The binder covers a largely helical surface of its target, an AIG2-like family protein from Pirellulaceae, where nonpolar and charged side chains lie together beside loops and strands. Every structure and binding outcome here was computed, and none was measured.

Target sequence: MSTFDHFAYGSNLSTSRLRARCPSARPLGVGYVVGRQLRFHKQGVDGTGKADAFYTGEHTDILWGVIYRSALEEKPILDACESLGDGYQHATVEVRLADRVVSTFLYQAMPHRIDAALQPADWYHQHVIDGAREHALPSDYQQMIHRWGKAIYTS

Starting binder, an 88-residue minibinder: MSELKKWFEERKPGLYEEAVKEYEEYKAEMKKEGKKKKPFTLEEFVKFFKKALKSAEPLIKKGNKKLRKLILSLFRKAAATGLRNPDD

The two are predicted to dock like this:
């Protein structure tokens, strides 16, 4: 059976949420991408902010996430859920694991869907928090995600 | 809507009607679950399914005859659980 890998960094960090789209999805490992930051500035269909792998090019910027492997026939569903070509686009990235680098792709926001004033919905933000905890992403990274949620509630 | 129906029928006779049947099951599932959130309209549901089929066309051309039916089933399940917020 053919498969595809992708790097999840937002709400699809939650394995149960990703499996609603890709039932065969399984995590292969925690890794990070250099030169990108997690932002909640991608305009979703509901008008709220969704996660983006915002490219900065700065060597000190780190985007943490998980490489998932899924059956290839499930990719069209994930692509449709990401509104490929309108909401998000594929971007090839080098994911750094403990002792090696893996080339895969992620979904990054289309430029026309970026709006810095957006705030994520509470339910969406919670998926990101839960997914980061599920995979034991670094504790300071989890705190950054959590504080973003508190700023959302106060702003 | 006639453009959407035409698009589907060009790929497989009766495919639009299959999508409508899946939509009716989606609506029933949303009502049974007691969900208060706004469900997709028929047009929105069918347009979203079209996106999935377009992405799958290379795989379908490689002879995976069951892929359309599989995509329909997976799409309906995703719509019922996660497609209120399809953009991640």
């Amino acid at each position: 059976m053919s498969t595809f890998d992708h790097f999840a960094y937002g709400s699809n960090l939650s394995t149960s949420r990703l499996r609603a789209r890709c039932p065969s999805a399984r995590p292969l490992g925690v890794g990070y991408v250099v030169g990108r930051q997690l932002r909640f500035h991608k305009q979703g269909v509901d008008g709220t902010g969704k996660a983006d792998a915002f490219y900065t090019g700065e060597h000190t910027d780190i985007l943490w996430g998980v490489i998932y492997r899924s059956a290839l026939e499930e990719k069209p569903i994930l692509d449709a859920c990401e509104s490929l070509g309108d909401g998000y686009q594929h971007a090839t990235v080098e994911v750094r694991l403990a002792d090696r680098v893996v080339s895969t792709f992620l979904y990054q926001a289309m430029p026309h869907r970026i709006d810095a004033a957006l705030q994520p919905a509470d339910w969406y933000h919670q998926h990101v928090i839960d997914g980061a905890r599920e995979h034991a992403l670094p504790s300071d990274y989890q705190q950054m995600i959590h504080r973003w949620g508190k700023a959302i509630y106060t702003s | 809507m006639s453009e959407l129906k035409k698009w589907f029928e060009e790929r497989k006779p009766g495919l639009y009607e299959e999508a409508v049947k899946e939509y009716e099951e989606y609506k029933a599932e949303m009502k049974k679950e007691g969900k208060k959130k706004k469900p997709f309209t028929l047009e929105e549901f069918v347009k979203f399914f079209k996106k999935a089929l377009k992405s799958a066309e290379p795989l379908i051309k490689k002879g995976n005859k069951k892929l359309r039916k599989l995509i329909l089933s997976l799409f309906r399940k995703a719509a019922a659980t996660g497609l209120r917020n399809p953009d991640d």

The binder met this surface with its third helix, fourth helix and C-terminal tail. Each variant was made from the best design so far and compared with it. Residues belong to the binder unless labelled as the target's.

## Variant 1

Ser55Lys/Leu59Phe/Ile71Val changed both contact helices. Ser55 had touched target Pro76 and hydrogen-bonded to target Asp79, while Leu59 and Ile71 had rested on target Leu72 and Pro76, respectively. Predicted affinity fell. No reliable pose emerged, leaving the cause unclear.

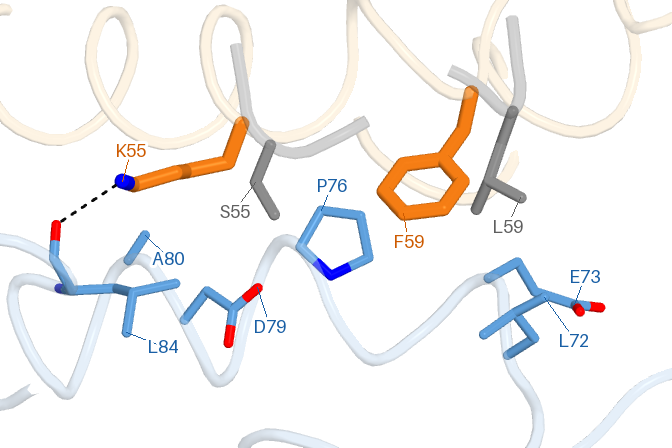
Ser55Lys and Leu59Phe near target Leu72, Pro76 and Asp79, with old side chains gray, new ones orange and target residues blue. Each close-up shows one of several predicted models, with close polar atoms joined by dashes; some don't hold up in repeat predictions, and the text doesn't count them.

## Variant 2

Ala56Gly/Ala78Met replaced an alanine lying against target Pro76 and another grazing target Ala20, Arg21 and Ile77. The pair reduced predicted binding, and the model could not place the binder confidently. Glycine may have loosened the third helix, though methionine could also be responsible.

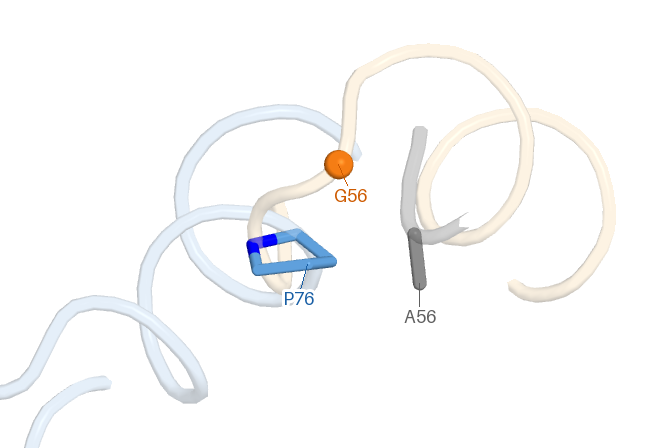
Ala56Gly beside target Pro76, with the variant laid onto the earlier pose.

## Variant 3

In Lys51His/Pro86Ile/Asp88Phe, the original residues had touched target Ala80, touched target Val45, and formed salt bridges with target Arg17 and Arg21, respectively. Modelled recognition was poorer, and the pose uncertain. Removing an acidic side chain from beside the arginines plausibly contributed.

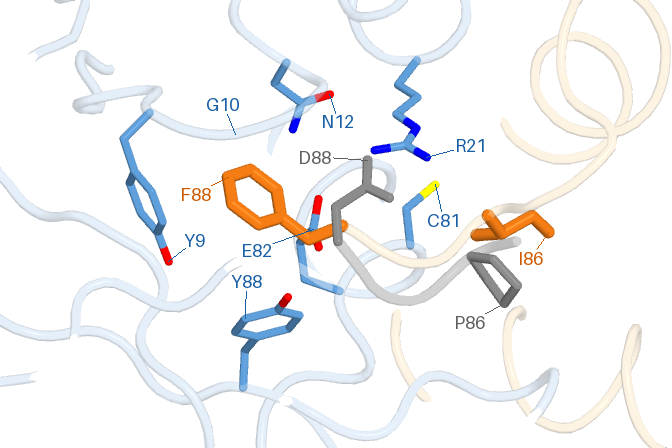
Asp88Phe and Pro86Ile near target Asn12, Arg21 and Cys81.

## Variant 4

Phe48Arg/Ser55Pro altered the third helix, where Phe48 had covered target Ala80 and Cys81 and Ser55 had met target Pro76 and Asp79. This was a large predicted step backward, with no dependable pose. Arginine puts charge at a nonpolar contact and proline disrupts helices, so either could explain it.

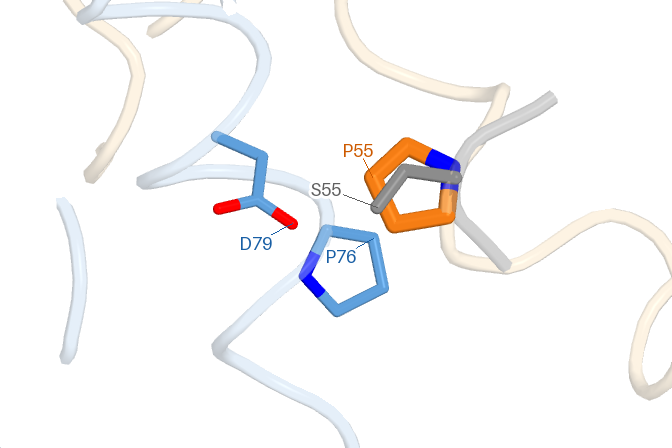
Ser55Pro near target Pro76 and Asp79, with the variant laid onto the earlier pose.

## Variant 5

Phe49Arg/Leu74Phe/Asn85Pro replaced a phenylalanine without lasting target contact, a leucine against target Ile77 and a tail asparagine against target Trp123. These edits sharply lowered predicted affinity. The pose was unresolved, so the contacts offered no explanation.

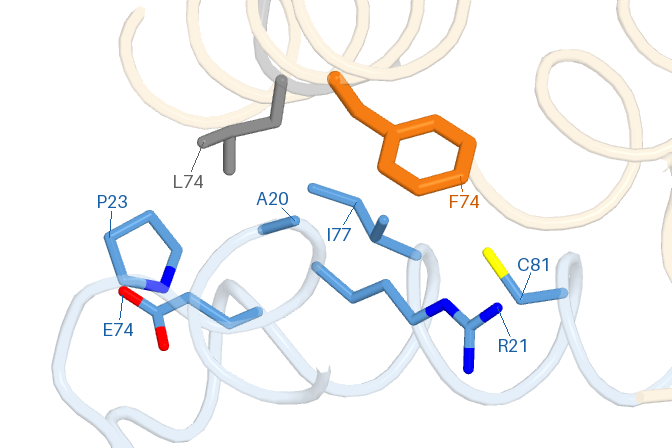
Leu74Phe near target Pro23, Glu74 and Ile77.

## Variant 6

In Ala52Leu/Leu70Asn/Leu83Lys, Ala52 had skimmed target Pro76, Ile77 and Ala80, Leu70 had touched target Glu73, and Leu83 had touched target Cys81. Predicted affinity was compromised, and no trustworthy pose was found. Crowding at position 52 or lost nonpolar contact at 83 may have contributed.

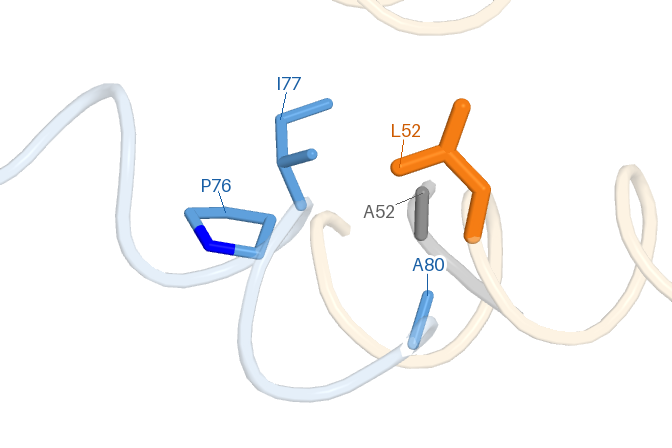
Ala52Leu facing target Pro76, Ile77 and Ala80.

## Variant 7

Ser55Asn/Phe75Gly changed the serine at target Pro76 and Asp79 and removed a ring lying on target Ile77. Predicted affinity rose greatly, and both edits were carried forward.

Asn55 packed against target Pro76 and hydrogen-bonded to its backbone, while Gly75 hardly reached target Ile77. Elsewhere, Asn64 gained a hydrogen bond to target Glu73, as did the Asp87 backbone to target Lys42. The amide may have anchored the third helix, or losing the ring may have let the helices settle closer. Neither edit was tested alone.

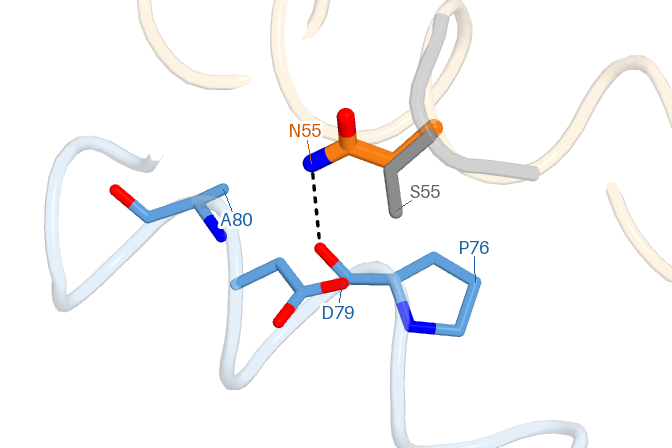
Ser55Asn near target Pro76, Asp79 and Ala80.

## Variant 8

Leu70Lys replaced a fourth-helix leucine that had leaned on target Glu73. Predicted binding improved, and the edit was kept. Lys70 formed a salt bridge with that glutamate, although the Asp87 backbone lost its bond to target Lys42. As the only edit, lysine earned the credit, probably by giving an acidic side chain a complementary partner.

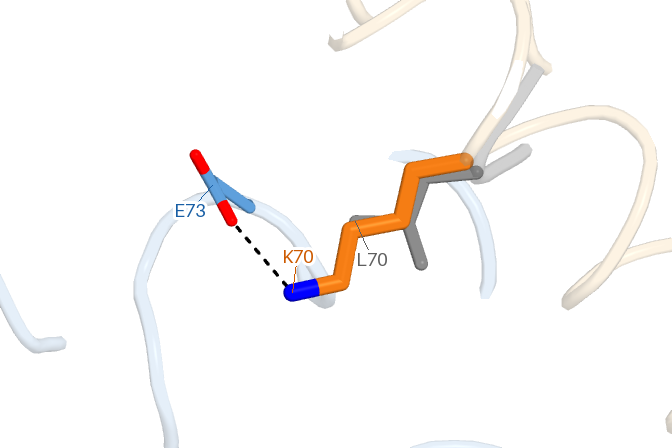
Leu70Lys beside target Glu73.

## Variant 9

Lys70Tyr/Ile71Thr exchanged that salt-bridging lysine and an isoleucine touching target Pro76 and Ile77. Modelled recognition was about equal, and the best design so far stood. Tyr70 packed against target Glu73, and Thr71 retained contact only with target Ile77. Ring packing may have made up for the salt bridge, or the two edits may have offset each other.

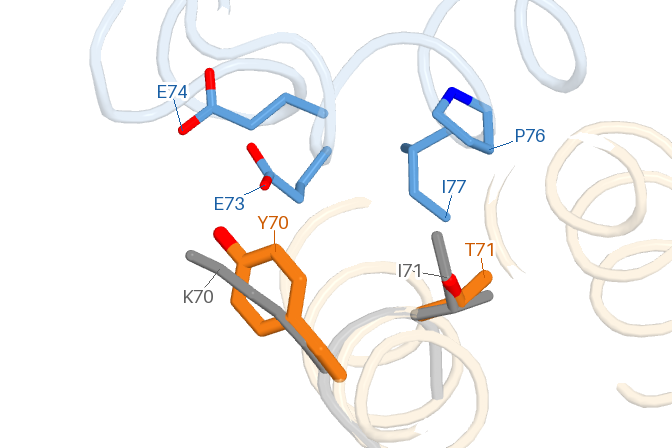
Lys70Tyr and Ile71Thr near target Glu73, Pro76 and Ile77.

## Variant 10

In Leu74Phe/Asp87Glu, the leucine had contacted target Pro23, Glu74 and Ile77. The aspartate, in the current model, had only brushed target Lys50, Glu82 and Tyr88. The pair was a predicted step backward.

Glu87 made a salt bridge with target Lys42 and hydrogen bonds to target Ser83 and the target Val45 backbone, but Phe74 lost target Pro23. Both variants carrying Phe74 had fared worse, suggesting that a ring fitted poorly there.

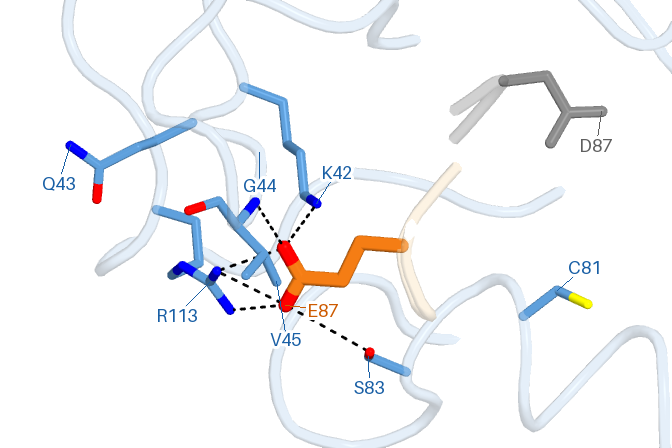
Asp87Glu near target Lys42, Val45 and Ser83, with the old binder laid onto the new pose.

## Variant 11

Lys32Tyr/Lys77Ile/Asn85Gly involved peripheral residues. Lys32 had made no persistent target contact, Lys77 had grazed target Ala20, and Asn85 had grazed target Val45 and Lys50. The edits lowered predicted affinity. Gly85 made no steady contact, and Leu74 lost target Glu74. These small shifts explained little, though glycine may have loosened the tail.

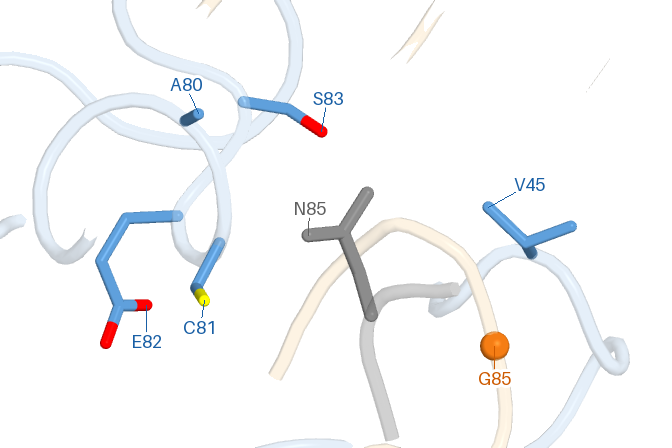
Asn85Gly near target Val45, Cys81 and Ser83.

## Variant 12

Phe48Leu/Leu59Ile changed the third helix's contacts with target Ala80 and Cys81 at one end and target Leu72 at the other. Predicted affinity was severely compromised, and the binder had no convincing placement. Both replacements were nonpolar, so side-chain shape probably mattered at one or both sites.

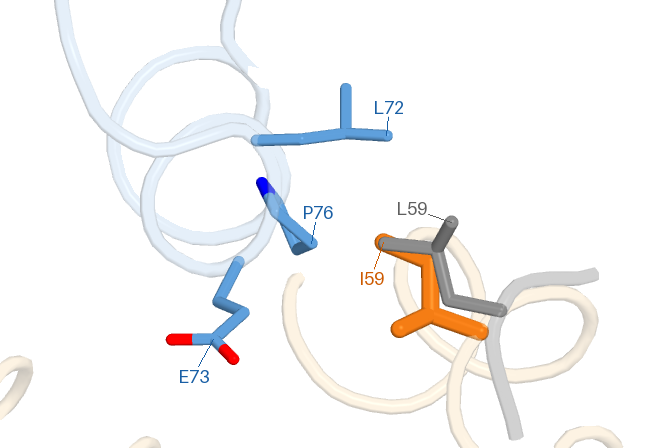
Leu59Ile near target Leu72, Glu73 and Pro76.

## Variant 13

In Ala56Val/Leu67Phe/Pro86Val, Ala56 had touched target Pro76, Leu67 had touched target Glu73, and Pro86 had lacked a steady partner. Predicted affinity fell steeply.

Val56 and Phe67 kept those contacts, and Val86 reached target Arg21 and Cys81. However, Asn55 lost both its bond and its packing with target Pro76, and Leu59 left target Leu72. The bulkier Val56 may have pushed the third helix away.

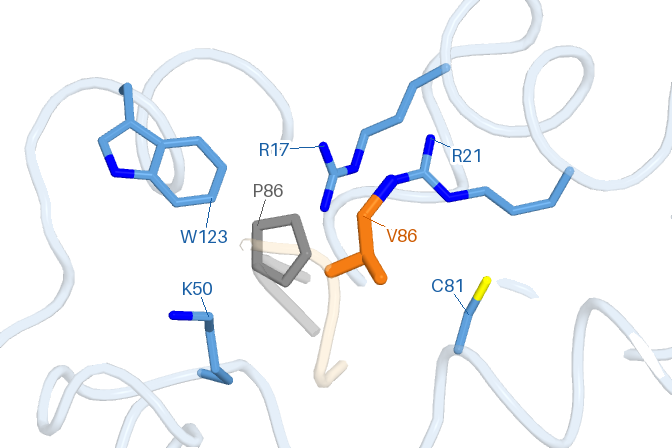
Pro86Val near target Arg17, Arg21 and Cys81.

## Variant 14

Leu74Ile/Ala78Tyr/Thr81Asp altered the fourth helix. Leu74 had contacted target Pro23, Glu74 and Ile77, while Ala78 and Thr81 had only skimmed the surface around target Ala20. Predicted binding was essentially unchanged, and the edits were not kept. Ile74 still touched target Pro23 and Ile77, Tyr78 lay against target Arg21 and Cys81, and Asp81 had no stable partner. The added packing brought no evident net benefit.

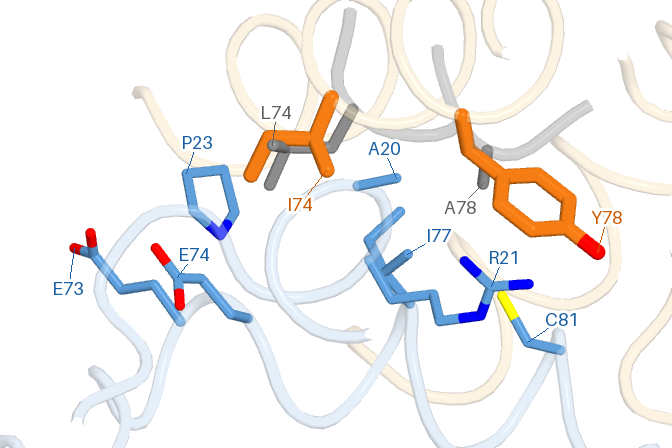
Leu74Ile and Ala78Tyr near target Arg21, Pro23, Ile77 and Cys81.

## Variant 15

In Ala52Val/Leu53Met/Asn85Leu, Ala52 had barely reached target Pro76, Ile77 and Ala80, Leu53 had made no lasting target contact, and Asn85 had brushed target Val45 and Lys50. Modelled recognition improved, and all three edits were carried forward.

Val52 packed against target Ile77 and Ala80, Leu85 met target Asp46, and Met53 stayed off the interface. Lys51 gained a hydrogen bond to target Ser83, while Asn64 and Leu67 let go of target Glu73. Valine may have filled a gap too small for the leucine tried earlier, though neither was tested alone.

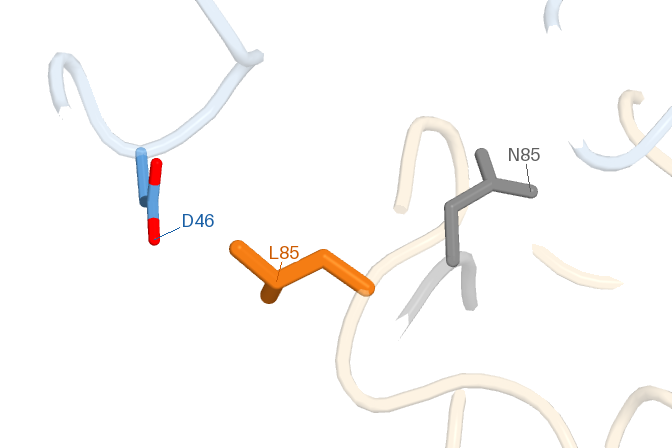
Asn85Leu beside target Asp46, with the old binder laid onto the new pose.

## Variant 16

Ala56His/Lys70Tyr replaced the alanine against target Pro76 and the lysine paired with target Glu73. This was a large predicted step backward. The binder moved to a different site, with His56 near target Tyr32, Arg96 and Ala98, and Tyr70 near target Trp64, Leu137 and Pro138. Since Tyr70 had been tolerated in variant 9, crowding by histidine was the likelier cause.

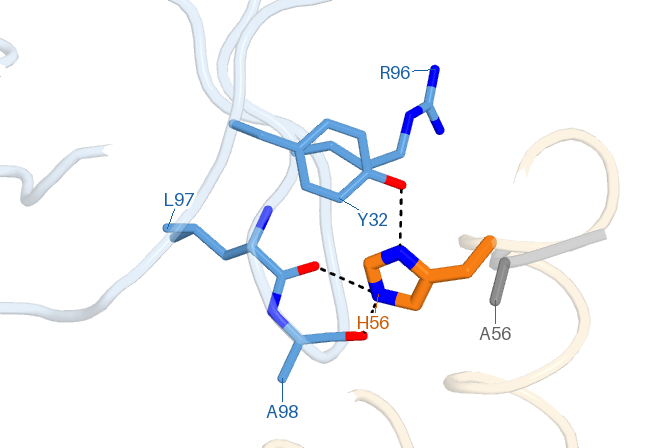
Ala56His near target Tyr32, Arg96, Leu97 and Ala98, with the old binder laid onto the new pose.

## What the predictions favor

The best design overall was variant 15, carrying Ala52Val/Leu53Met/Ser55Asn/Leu70Lys/Phe75Gly/Asn85Leu. Its interface was modelled confidently, and its predicted binding was far better than the starting binder's.

Final sequence: MSELKKWFEERKPGLYEEAVKEYEEYKAEMKKEGKKKKPFTLEEFVKFFKKVMKNAEPLIKKGNKKLRKKILSLGRKAAATGLRLPDD

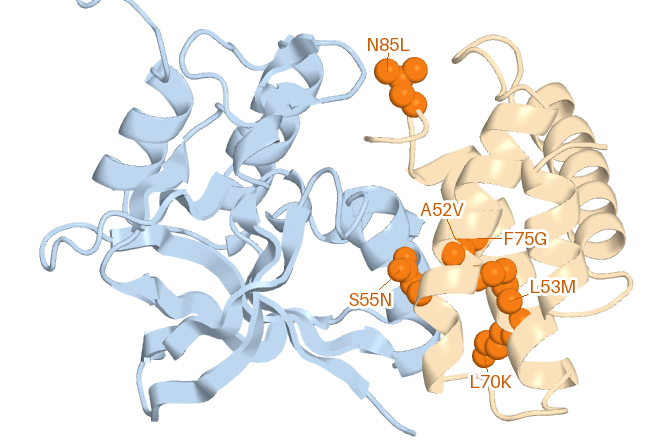
The final complex, with the target pale blue, the binder pale orange and side chains differing from the start as orange spheres.

The predictions favor a close nonpolar fit along target Leu72, Pro76, Ile77, Ala80 and Cys81. That means phenylalanine at binder position 48, valine at 52, alanine at 56, leucine at 59, and leucine or perhaps isoleucine at 74. They also favor Asn55, bonded to the target Pro76 backbone, together with Gly75. Lysine at 70, opposite target Glu73, was the only edit shown to help by itself, although tyrosine was tolerated in one combination.

The tail's contacts shifted between models, but the final pose supports keeping its end acidic. Asp87 paired with target Lys42 and Arg113, and Asp88 with target Arg17 and Lys50, while Leu83 and Leu85 packed against target Cys81 and Asp46, respectively.

The predictions argue against replacing Phe48, Ala56 or Leu59, putting phenylalanine at 74, or placing proline in the third helix. Each of those warnings rests on edits made in combination.